# An antibody Fv against a DUF1851 domain-containing protein from *Pseudomonas*

Target, a DUF1851 domain-containing protein from *Pseudomonas*: MDVIQAIRESWGWVGIDPIEVVGFTGFGNLMIKDGQARYWRLCPETLSCEMIAQTREALDEISKDQAFLRGWYLQPMAEQAEKMLGPLAPGEVYHFVISPVLGGEYDMSNVRCINHVEQIRFCGDLALQIRDLPDGATVRLRVVD

Starting binder, an antibody Fv, numbered sequentially along each chain (heavy, then light): VH: QVQLQESGPGLVAPSQSLSITCTVSGFSLTGFDANWVRQPPGKGLEWLGMIIGRRFRFYNSALKSRLSISKDNSKSQVFLKMNSLHTDDTARYYCAREAYAGQDYWGQGTTLTVSS VL: DIVLTQSPASLSASVGETVTITCRASGNLYGNVAWYQQKQGKSPQLLVYYTSYLADGVPSRFSGSGSGTQYSLKINSLQPDDFGSYYCQHYKSGPITFGGGTKLEIK

The predicted pose of the binder on its target:
Amino acid sequence: MDVIQAIRESWGWVGIDPIEVVGFTGFGNLMIKDGQARYWRLCPETLSCEMIAQTREALDEISKDQAFLRGWYLQPMAEQAEKMLGPLAPGEVYHFVISPVLGGEYDMSNVRCINHVEQIRFCGDLALQIRDLPDGATVRLRVVD
Amino acid sequence: QVQLQESGPGLVAPSQSLSITCTVSGFSLTGFDANWVRQPPGKGLEWLGMIIGRRFRFYNSALKSRLSISKDNSKSQVFLKMNSLHTDDTARYYCAREAYAGQDYWGQGTTLTVSS
Amino acid sequence: DIVLTQSPASLSASVGETVTITCRASGNLYGNVAWYQQKQGKSPQLLVYYTSYLADGVPSRFSGSGSGTQYSLKINSLQPDDFGSYYCQHYKSGPITFGGGTKLEIK
């Protein structure tokens, strides 16, 4: 599928071997099963793709945690985005134009609807570009349309 | 059971440095973020900073030149370092788990006294 | 930095009363507000997140509301266990800040 290919091409550098998307949300969080049946979370908000569970059982335990679920769904923001921007069309996600970890604010002026495959590619390319910056470094980004 | 526990030196002289360790259990730091908050005796809460993932750090604007936050996911530990201590830094120091839109679990806190 | 101003700074009330604590922000928070309870000698506990969502295990007599720059925590039918200090917090953007606190005392 286009989603799996986008993950492989734009996020493969983190070491993920994506086989199956097992869940996704309105802000584009993805739960991804790899070729060794381990589970990864791809998070556009934080520009991250990390293995969070080595087994389905570990994933099930994490999925009971309310802090995980809040960051996974972003439900209050998603409700506000639907009210202000309208419901998502098929293949669309809500997207923070400037990532919160790079100084973007949690408000609707910083949210748009975009294609999910485009979000995956954009966030993966951006995360790669900033990968080698020192911890705590000041990041200056230029917004491009 | 989600738990956080702070461990620090208790008493430190002015101008020295503080190092506090927060050890967590019942959840994986790889999947979660952490905050540091302090409370001077008889006063309110003051946010010190947070670490998101392994590399994004945000600090209290007034203190940022003296603060450093790091974590070691494999040891289940979060670290706070504060340099150039003043007596005004006397407080109870908490670590707290970020629950997205608030901190849902807090440690018991550890008291730091800065006195000669 | 966004400054949060809580009022009142202290409040006396009787068991069974309803009280409201307010938090005013120096800028629009877009609902990014949490409320904490801190009992004497204890760590803070999350009560409310994102304006009005109750944290797990928080009784429904607590409620949060607000928008823009003004937010409130309401406690219906005060119980003896509700006395202590209350803090608002924003997390709209870094740096995060707390309000100055409200001490709720038994009348």

The structures are computed, and the outcomes reflect only how good each interface is predicted to be; no experiment stands behind them.

1. The first variant joined light Y49V + light Y53F, and it was predicted to weaken binding, so the starting design remained the current lead. In that lead, light Tyr49, a framework residue, lay against the target's Arg70. Light Tyr53, in CDR-L2, packed on the target's Pro76 and hydrogen-bonded to its Glu79. The model did not place the variant reliably, so its new contacts cannot be read. Phenylalanine has no hydroxyl, and losing the bond to Glu79 may be part of the cost, though the two mutations were not separated.

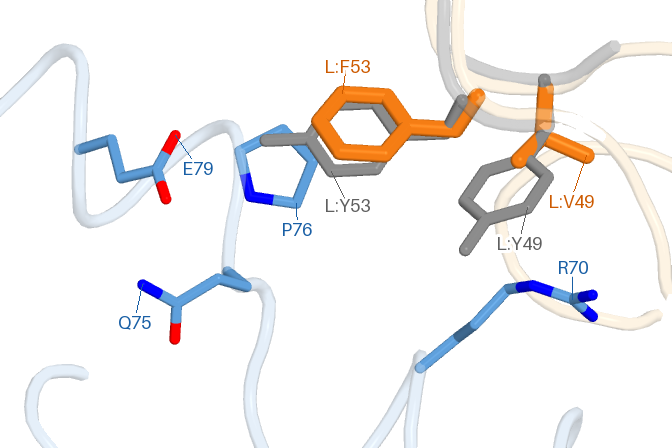
Light Y49V and Y53F, with the old side chains in gray, the new ones in orange and the target's Arg70, Gln75, Pro76 and Glu79 in blue. Only one of the repeated predictions is pictured each time, with dashes for its possible hydrogen bonds; only those that persist from model to model count as bonds in the text.

2. Light K92G, a single mutation in CDR-L3, was expected to give a weaker binder, and the lead was kept. Light Lys92 had packed on the target's Glu105 and formed a salt bridge with it, while its backbone hydrogen-bonded to the backbone of Tyr106. The variant's own pose was again too uncertain to describe. Glycine carries no side chain and cannot pair with an acid, so the missing positive charge is a likely reason for the drop.

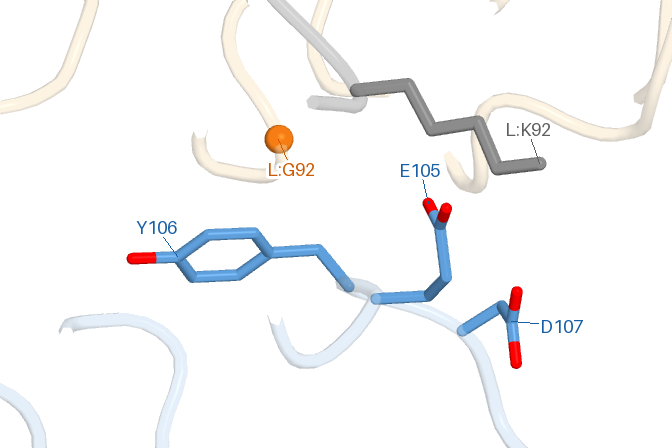
Light K92G, shown with the target's Glu105, Tyr106 and Asp107.

3. With light G94R, also in CDR-L3 and also made alone, the variant was predicted to bind far more strongly, and it became the current lead. Light Gly94 had made no steady contact with the target. The side chain of Arg94 hydrogen-bonded to the backbone of the target's Pro100, and the neighboring light Ser93 now packed on Glu105. One contact went the other way: the backbone of heavy Ala99 lost its hydrogen bond to Arg70. The gain probably came from a long, polar side chain reaching a surface that glycine had left untouched.

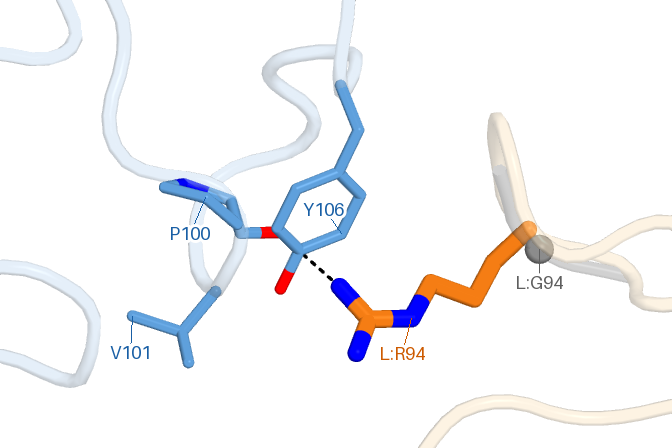
Light G94R, shown with the target's Pro100, Val101 and Tyr106.

4. Light N32Q + light Y49L came next and was predicted to rank lower than the current lead, which therefore stood. In CDR-L1, light Asn32 had used its side chain to hydrogen-bond to the backbone of the target's Tyr106. Gln32 kept that bond and also packed on Tyr106. Leu49 still packed on Arg70, as Tyr49 had, and heavy Tyr100 gained a contact with Glu45. Nothing in these contacts explains the lower rank.

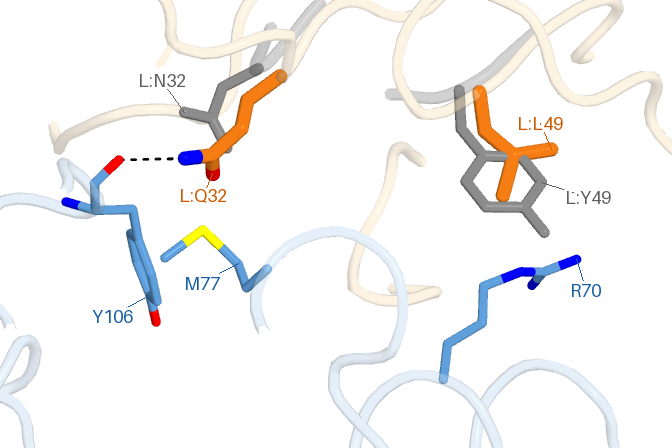
Light N32Q and Y49L, shown with the target's Arg70, Met77 and Tyr106.

5. Three heavy-chain mutations, T30E + R55T + Y100N, made a variant predicted to score far below the lead, and it was dropped. In CDR-H2, the side chain of heavy Arg55 had hydrogen-bonded to the backbone of the target's Ile130 and Arg131; Thr55 made only slight contact there. In CDR-H3, heavy Tyr100 had packed on Arg70, Gly71 and Leu74, and Asn100 lost Leu74. Glu30, in CDR-H1, sat close to the target's Glu50, and heavy Arg54 lost its salt bridge with that same residue. Repulsion between like charges at Glu50 may have contributed, but the three mutations cannot be told apart.

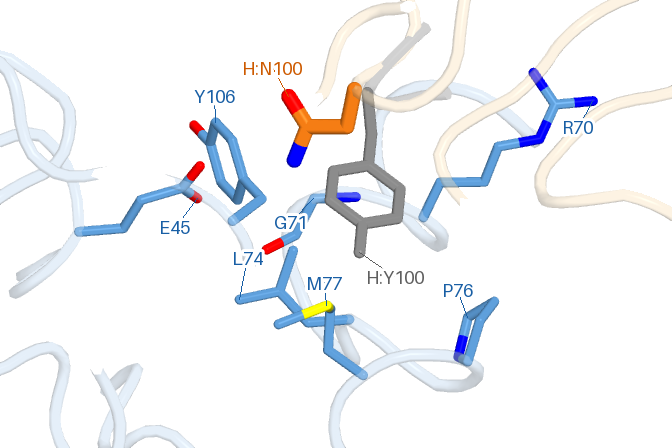
Heavy Y100N, shown with the target's Glu45, Arg70, Gly71, Leu74, Pro76, Met77 and Tyr106.

6. Heavy Y100K + light Y50F was predicted to bind about as well as the current lead, which was retained. Heavy Lys100 gave up the contact with the target's Leu74 but kept Arg70 and Gly71, and it formed a salt bridge with Glu45. In CDR-L2, light Phe50 packed on Pro76 just as Tyr50 had. The backbone of light Tyr30 also gained a hydrogen bond to Gln80. The new charge pair may have roughly paid for the lost nonpolar contact.

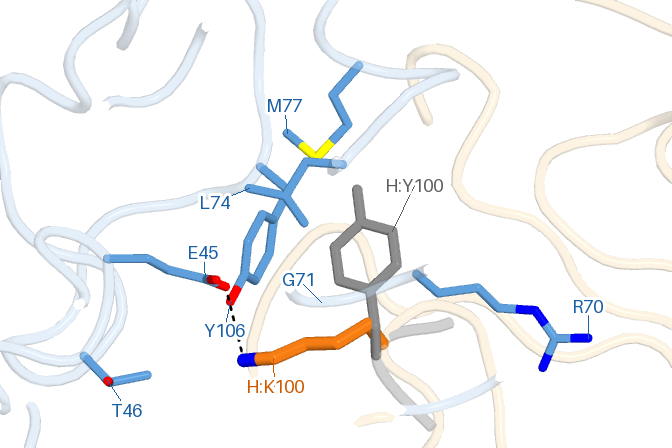
Heavy Y100K, shown with the target's Glu45, Thr46, Arg70, Gly71, Leu74, Met77 and Tyr106.

7. Heavy R55T + light Y53E + light S93D was expected to be a far weaker binder, so the lead did not change. The model placed this antibody differently on the target, which limits any residue-by-residue comparison. Heavy Thr55 no longer reached Ile130 or Arg131; instead, its backbone hydrogen-bonded to the target's Arg56. Light Glu53 lost both Pro76 and Glu79, and light Asp93 packed on Lys64 rather than Glu105. Placing acids where the lead faced the target's Glu79 and Glu105 may have disfavored the original pose.

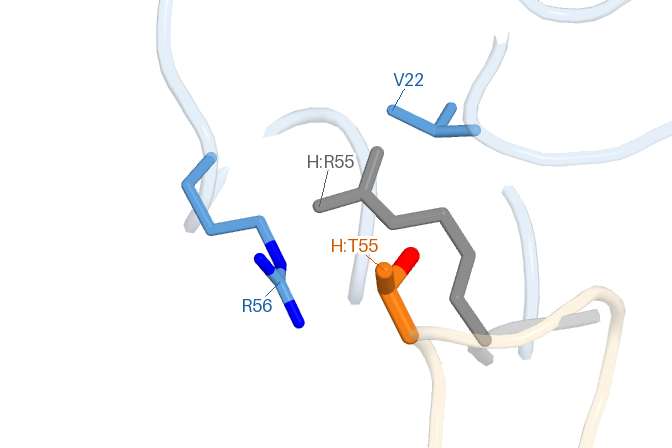
Heavy R55T, with the old binder laid onto the new pose, shown with the target's Val22 and Arg56.

8. The variant carrying heavy R57Y + heavy Y100E was predicted to weaken binding and was not carried forward. In CDR-H2, heavy Arg57 had formed a salt bridge with the target's Asp135; Tyr57 replaced it with a hydrogen bond and packing. Heavy Glu100 kept the contacts with Arg70, Gly71 and Leu74 but brought a negative charge close to Glu45. Heavy Arg54 also lost its salt bridge with Glu50. Poorer charge matching is a reasonable inference, shared between the two mutations.

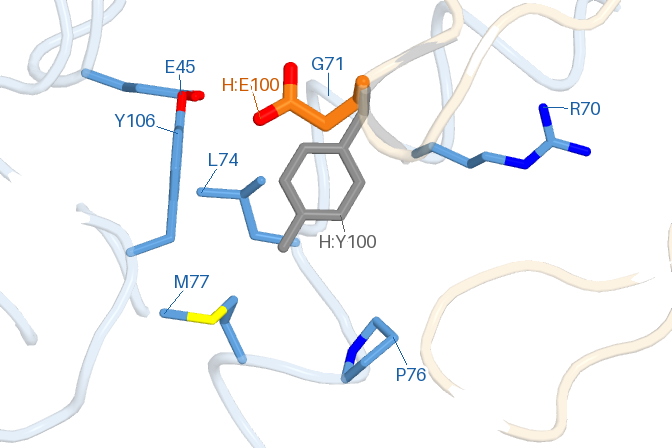
Heavy Y100E, shown with the target's Glu45, Arg70, Gly71, Leu74, Pro76, Met77 and Tyr106.

9. Heavy R55T + light Y50G was predicted to rank far lower than the lead, which stayed in place. The pose shifted, and the backbone of heavy Thr55 hydrogen-bonded to the target's Arg56 in place of the old side-chain bonds to Ile130 and Arg131. Light Gly50 lost the packing of Tyr50 on Pro76. Farther away, heavy Ile52 came off Thr46 and Val101, and light Lys92 no longer packed on Glu105. Both mutations removed a large side chain, which may have left the original pose poorly anchored.

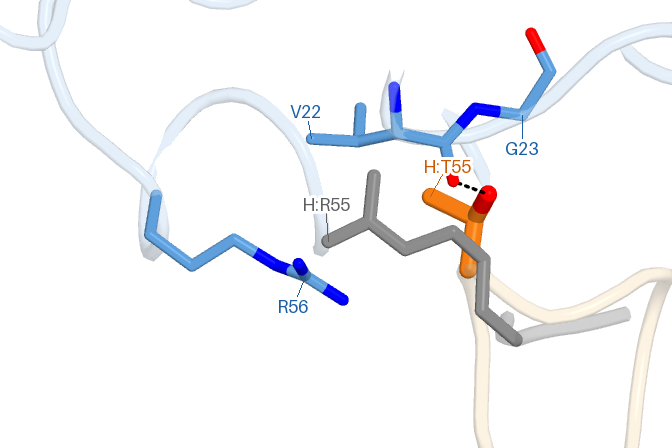
Heavy R55T, with the old binder laid onto the new pose, shown with the target's Val22, Gly23 and Arg56.

10. Heavy T30I + Y100F + A101L was predicted to strengthen binding, and this variant became the current lead. Heavy Ile30 packed on the target's Ile52, where Thr30 had only grazed Glu50 and Met51. Phe100 held on to Arg70, Gly71 and Leu74 and added Met77 and Tyr106. Leu101 made slight contact with Met77, which Ala101 had not reached. Light Tyr50 gained Met77 and Gln80, while light Ser93 lost Glu105. More nonpolar surface against nonpolar neighbors probably helped, but the share of each mutation is unknown.

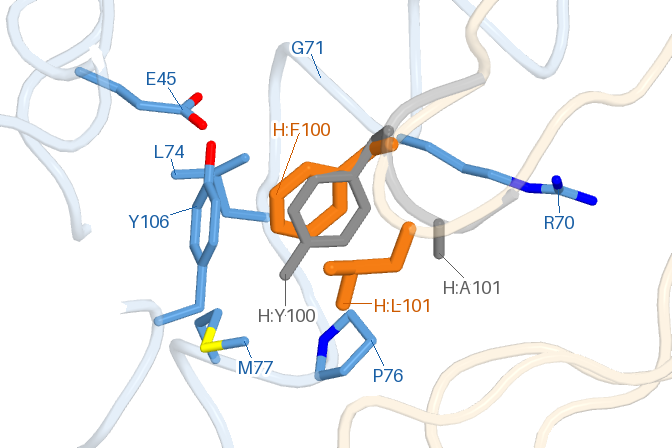
Heavy Y100F and A101L, shown with the target's Glu45, Arg70, Gly71, Leu74, Pro76, Met77 and Tyr106.

11. Next, heavy F32V + heavy R57I + light Y53K was predicted to bind far more weakly, leaving the lead as it was. Heavy Phe32, in CDR-H1, had packed on the target's Asp65, Ala67 and Phe68; the smaller Val32 lost Asp65. Heavy Ile57 still touched Asp135 but could not form the salt bridge that Arg57 had made. Light Lys53 kept Pro76 and exchanged the hydrogen bond to Glu79 for a salt bridge. The lost pairing at Asp135 and the smaller residue at heavy 32 may both have counted.

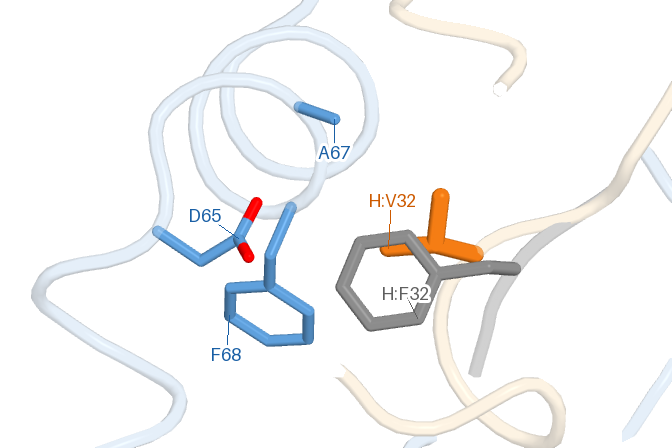
Heavy F32V, shown with the target's Asp65, Ala67 and Phe68.

12. Heavy R55E + light Y30H was expected to be a weaker binder than the current lead, which was kept. Heavy Glu55 lost the side-chain hydrogen bonds to the backbone of the target's Ile130 and Arg131 and made only slight contact with Asp135. Light His30 still packed on Asp107, as Tyr30 had, and added a hydrogen bond to it. The contacts therefore point toward heavy 55, where a shorter, acidic side chain is a poor substitute for arginine.

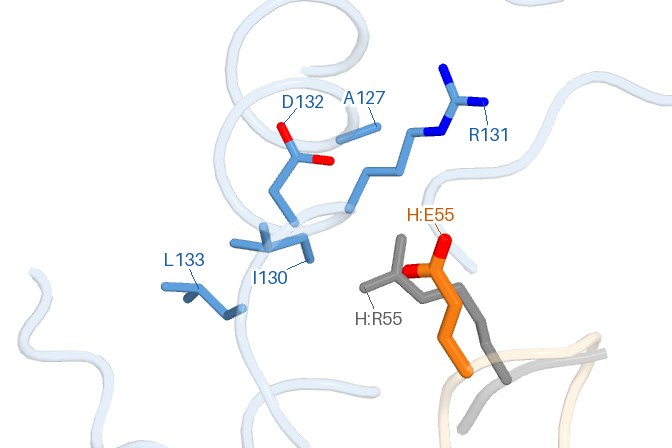
Heavy R55E, shown with the target's Ala127, Ile130, Arg131, Asp132 and Leu133.

13. Heavy G31A + heavy I52V was predicted to score above the lead and replaced it. The backbone of heavy Ala31 hydrogen-bonded to the target's Arg41, where Gly31 had made only slight contact. Val52 kept the packing of Ile52 on Thr46 and Val101. Heavy Ile30 and Arg54 now packed on Glu50, and heavy Phe56 on Leu47, although light Arg94 lost its hydrogen bond to the backbone of Pro100. Alanine is less flexible than glycine, which may have steadied this loop.

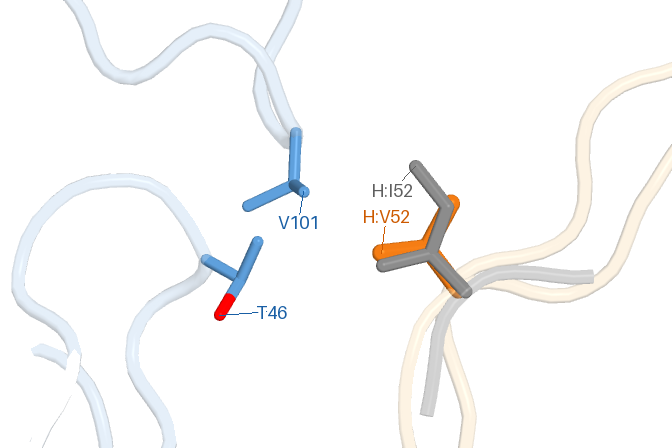
Heavy I52V, shown with the target's Thr46 and Val101.

14. Heavy L101R + light N32Y was predicted to weaken binding greatly, and the lead remained. Heavy Leu101 had lightly touched the target's Pro76, Met77 and Tyr106; Arg101 made no steady contact. Light Tyr32 packed on Met77 and Tyr106 but lost the hydrogen bond that Asn32 had made to the backbone of Tyr106. Elsewhere, heavy Phe32 lost Asp65, heavy Phe56 lost Leu47, and the backbone of heavy Ala99 lost its bond to Arg70. A charged side chain probably suits the largely nonpolar surroundings of heavy 101 poorly.

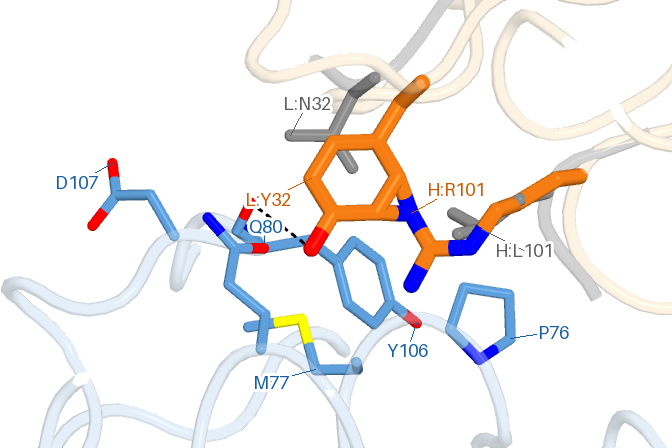
Light N32Y and heavy L101R, shown with the target's Pro76, Met77, Gln80, Tyr106 and Asp107.

15. Heavy I30P + light Y91M was predicted to be level with the current lead and did not replace it. Heavy Pro30 kept the target's Ile52 but lost Glu50. Light Met91, like Tyr91, made only slight contact with Tyr106. Heavy Arg54 and Arg57 lost their salt bridges with Glu50 and Asp135, while the backbone of Arg54 hydrogen-bonded to Glu50, heavy Ser28 packed on Ile62 and heavy Ala31 on Phe68. These gains and losses may simply have offset each other.

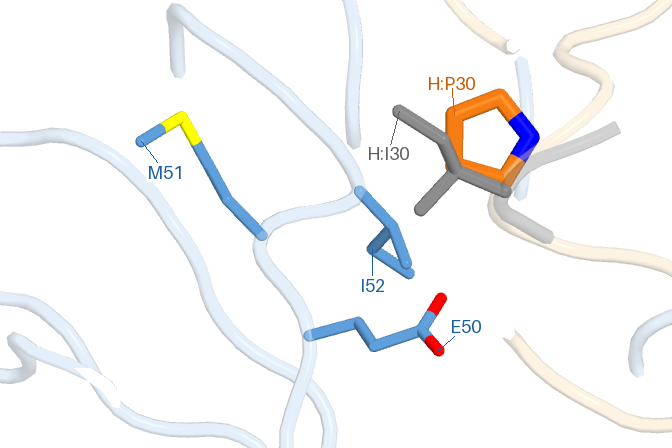
Heavy I30P, shown with the target's Glu50, Met51 and Ile52.

16. Heavy F100R + light Y30R + light R94A was predicted to score far below the lead, which was left unchanged. Heavy Arg100 formed a salt bridge with the target's Glu45 but came close to the like-charged Arg41, and it lost Phe100's packing on Arg70, Leu74, Gln75, Met77 and Tyr106. Light Arg30 added a salt bridge with Asp107. Light Ala94 lost the hydrogen bond that Arg94 had made with Tyr106. The new charge pairs apparently did not make up for the lost packing and hydrogen bonding.

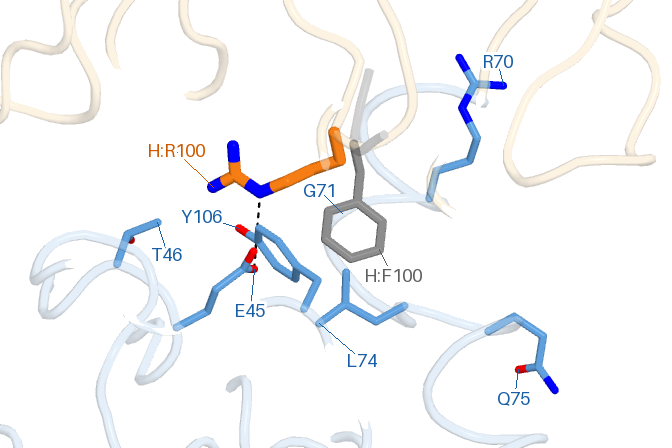
Heavy F100R, shown with the target's Glu45, Thr46, Arg70, Gly71, Leu74, Gln75 and Tyr106.

The best design overall was the variant from trial 13, which carries light G94R and heavy T30I, Y100F, A101L, G31A and I52V. It is predicted to bind far more strongly than the starting design.

Final design, heavy chain then light: VH: QVQLQESGPGLVAPSQSLSITCTVSGFSLIAFDANWVRQPPGKGLEWLGMIVGRRFRFYNSALKSRLSISKDNSKSQVFLKMNSLHTDDTARYYCAREAFLGQDYWGQGTTLTVSS VL: DIVLTQSPASLSASVGETVTITCRASGNLYGNVAWYQQKQGKSPQLLVYYTSYLADGVPSRFSGSGSGTQYSLKINSLQPDDFGSYYCQHYKSRPITFGGGTKLEIK

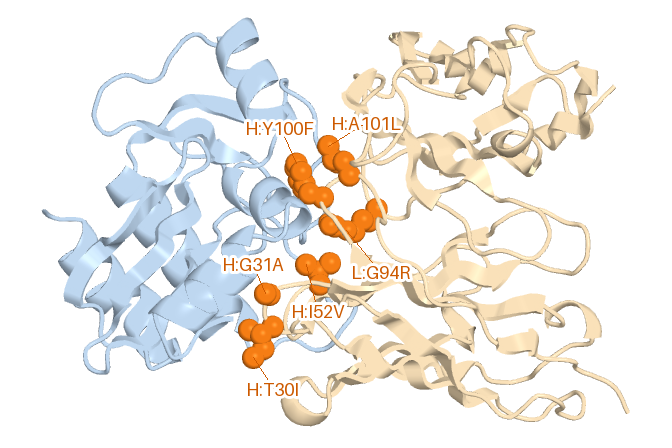
The whole final complex, with the target in pale blue, the binder in pale orange and the side chains that differ from the start as orange spheres.

## What this target wants from a binder

The clearest lessons come from the two mutations tested alone, both in CDR-L3. The predictions favor lysine at light 92, facing the target's Glu105, and arginine at light 94, where its hydrogen-bonding partner moved between Pro100 and Tyr106.

Every other lesson rests on combined mutations. Heavy 55 favors arginine, whose side chain bonds to the backbone of Ile130 and Arg131: all four variants with threonine or glutamate there ranked lower. Heavy 100 favors a large aromatic side chain over Arg70, Gly71, Leu74 and Met77. Lysine came out even there, while asparagine, glutamate and arginine appeared only in weaker variants. Heavy 30 suits a nonpolar residue beside Ile52, and heavy 31 and 52 accepted alanine and valine.

On the light chain, tyrosine at 49 and 53 and asparagine at 32 were never replaced without a predicted loss. Light 50 tolerated phenylalanine, but glycine appeared there only in a far weaker variant.

Arginine at heavy 54 and 57 suits the acidic Glu50 and Asp135, though one variant lost both salt bridges and still came out level. The predictions advise against acids facing Glu45, Glu50, Glu79 or Glu105, against charge at heavy 101, and against trading broad packing at heavy 100 for a single salt bridge.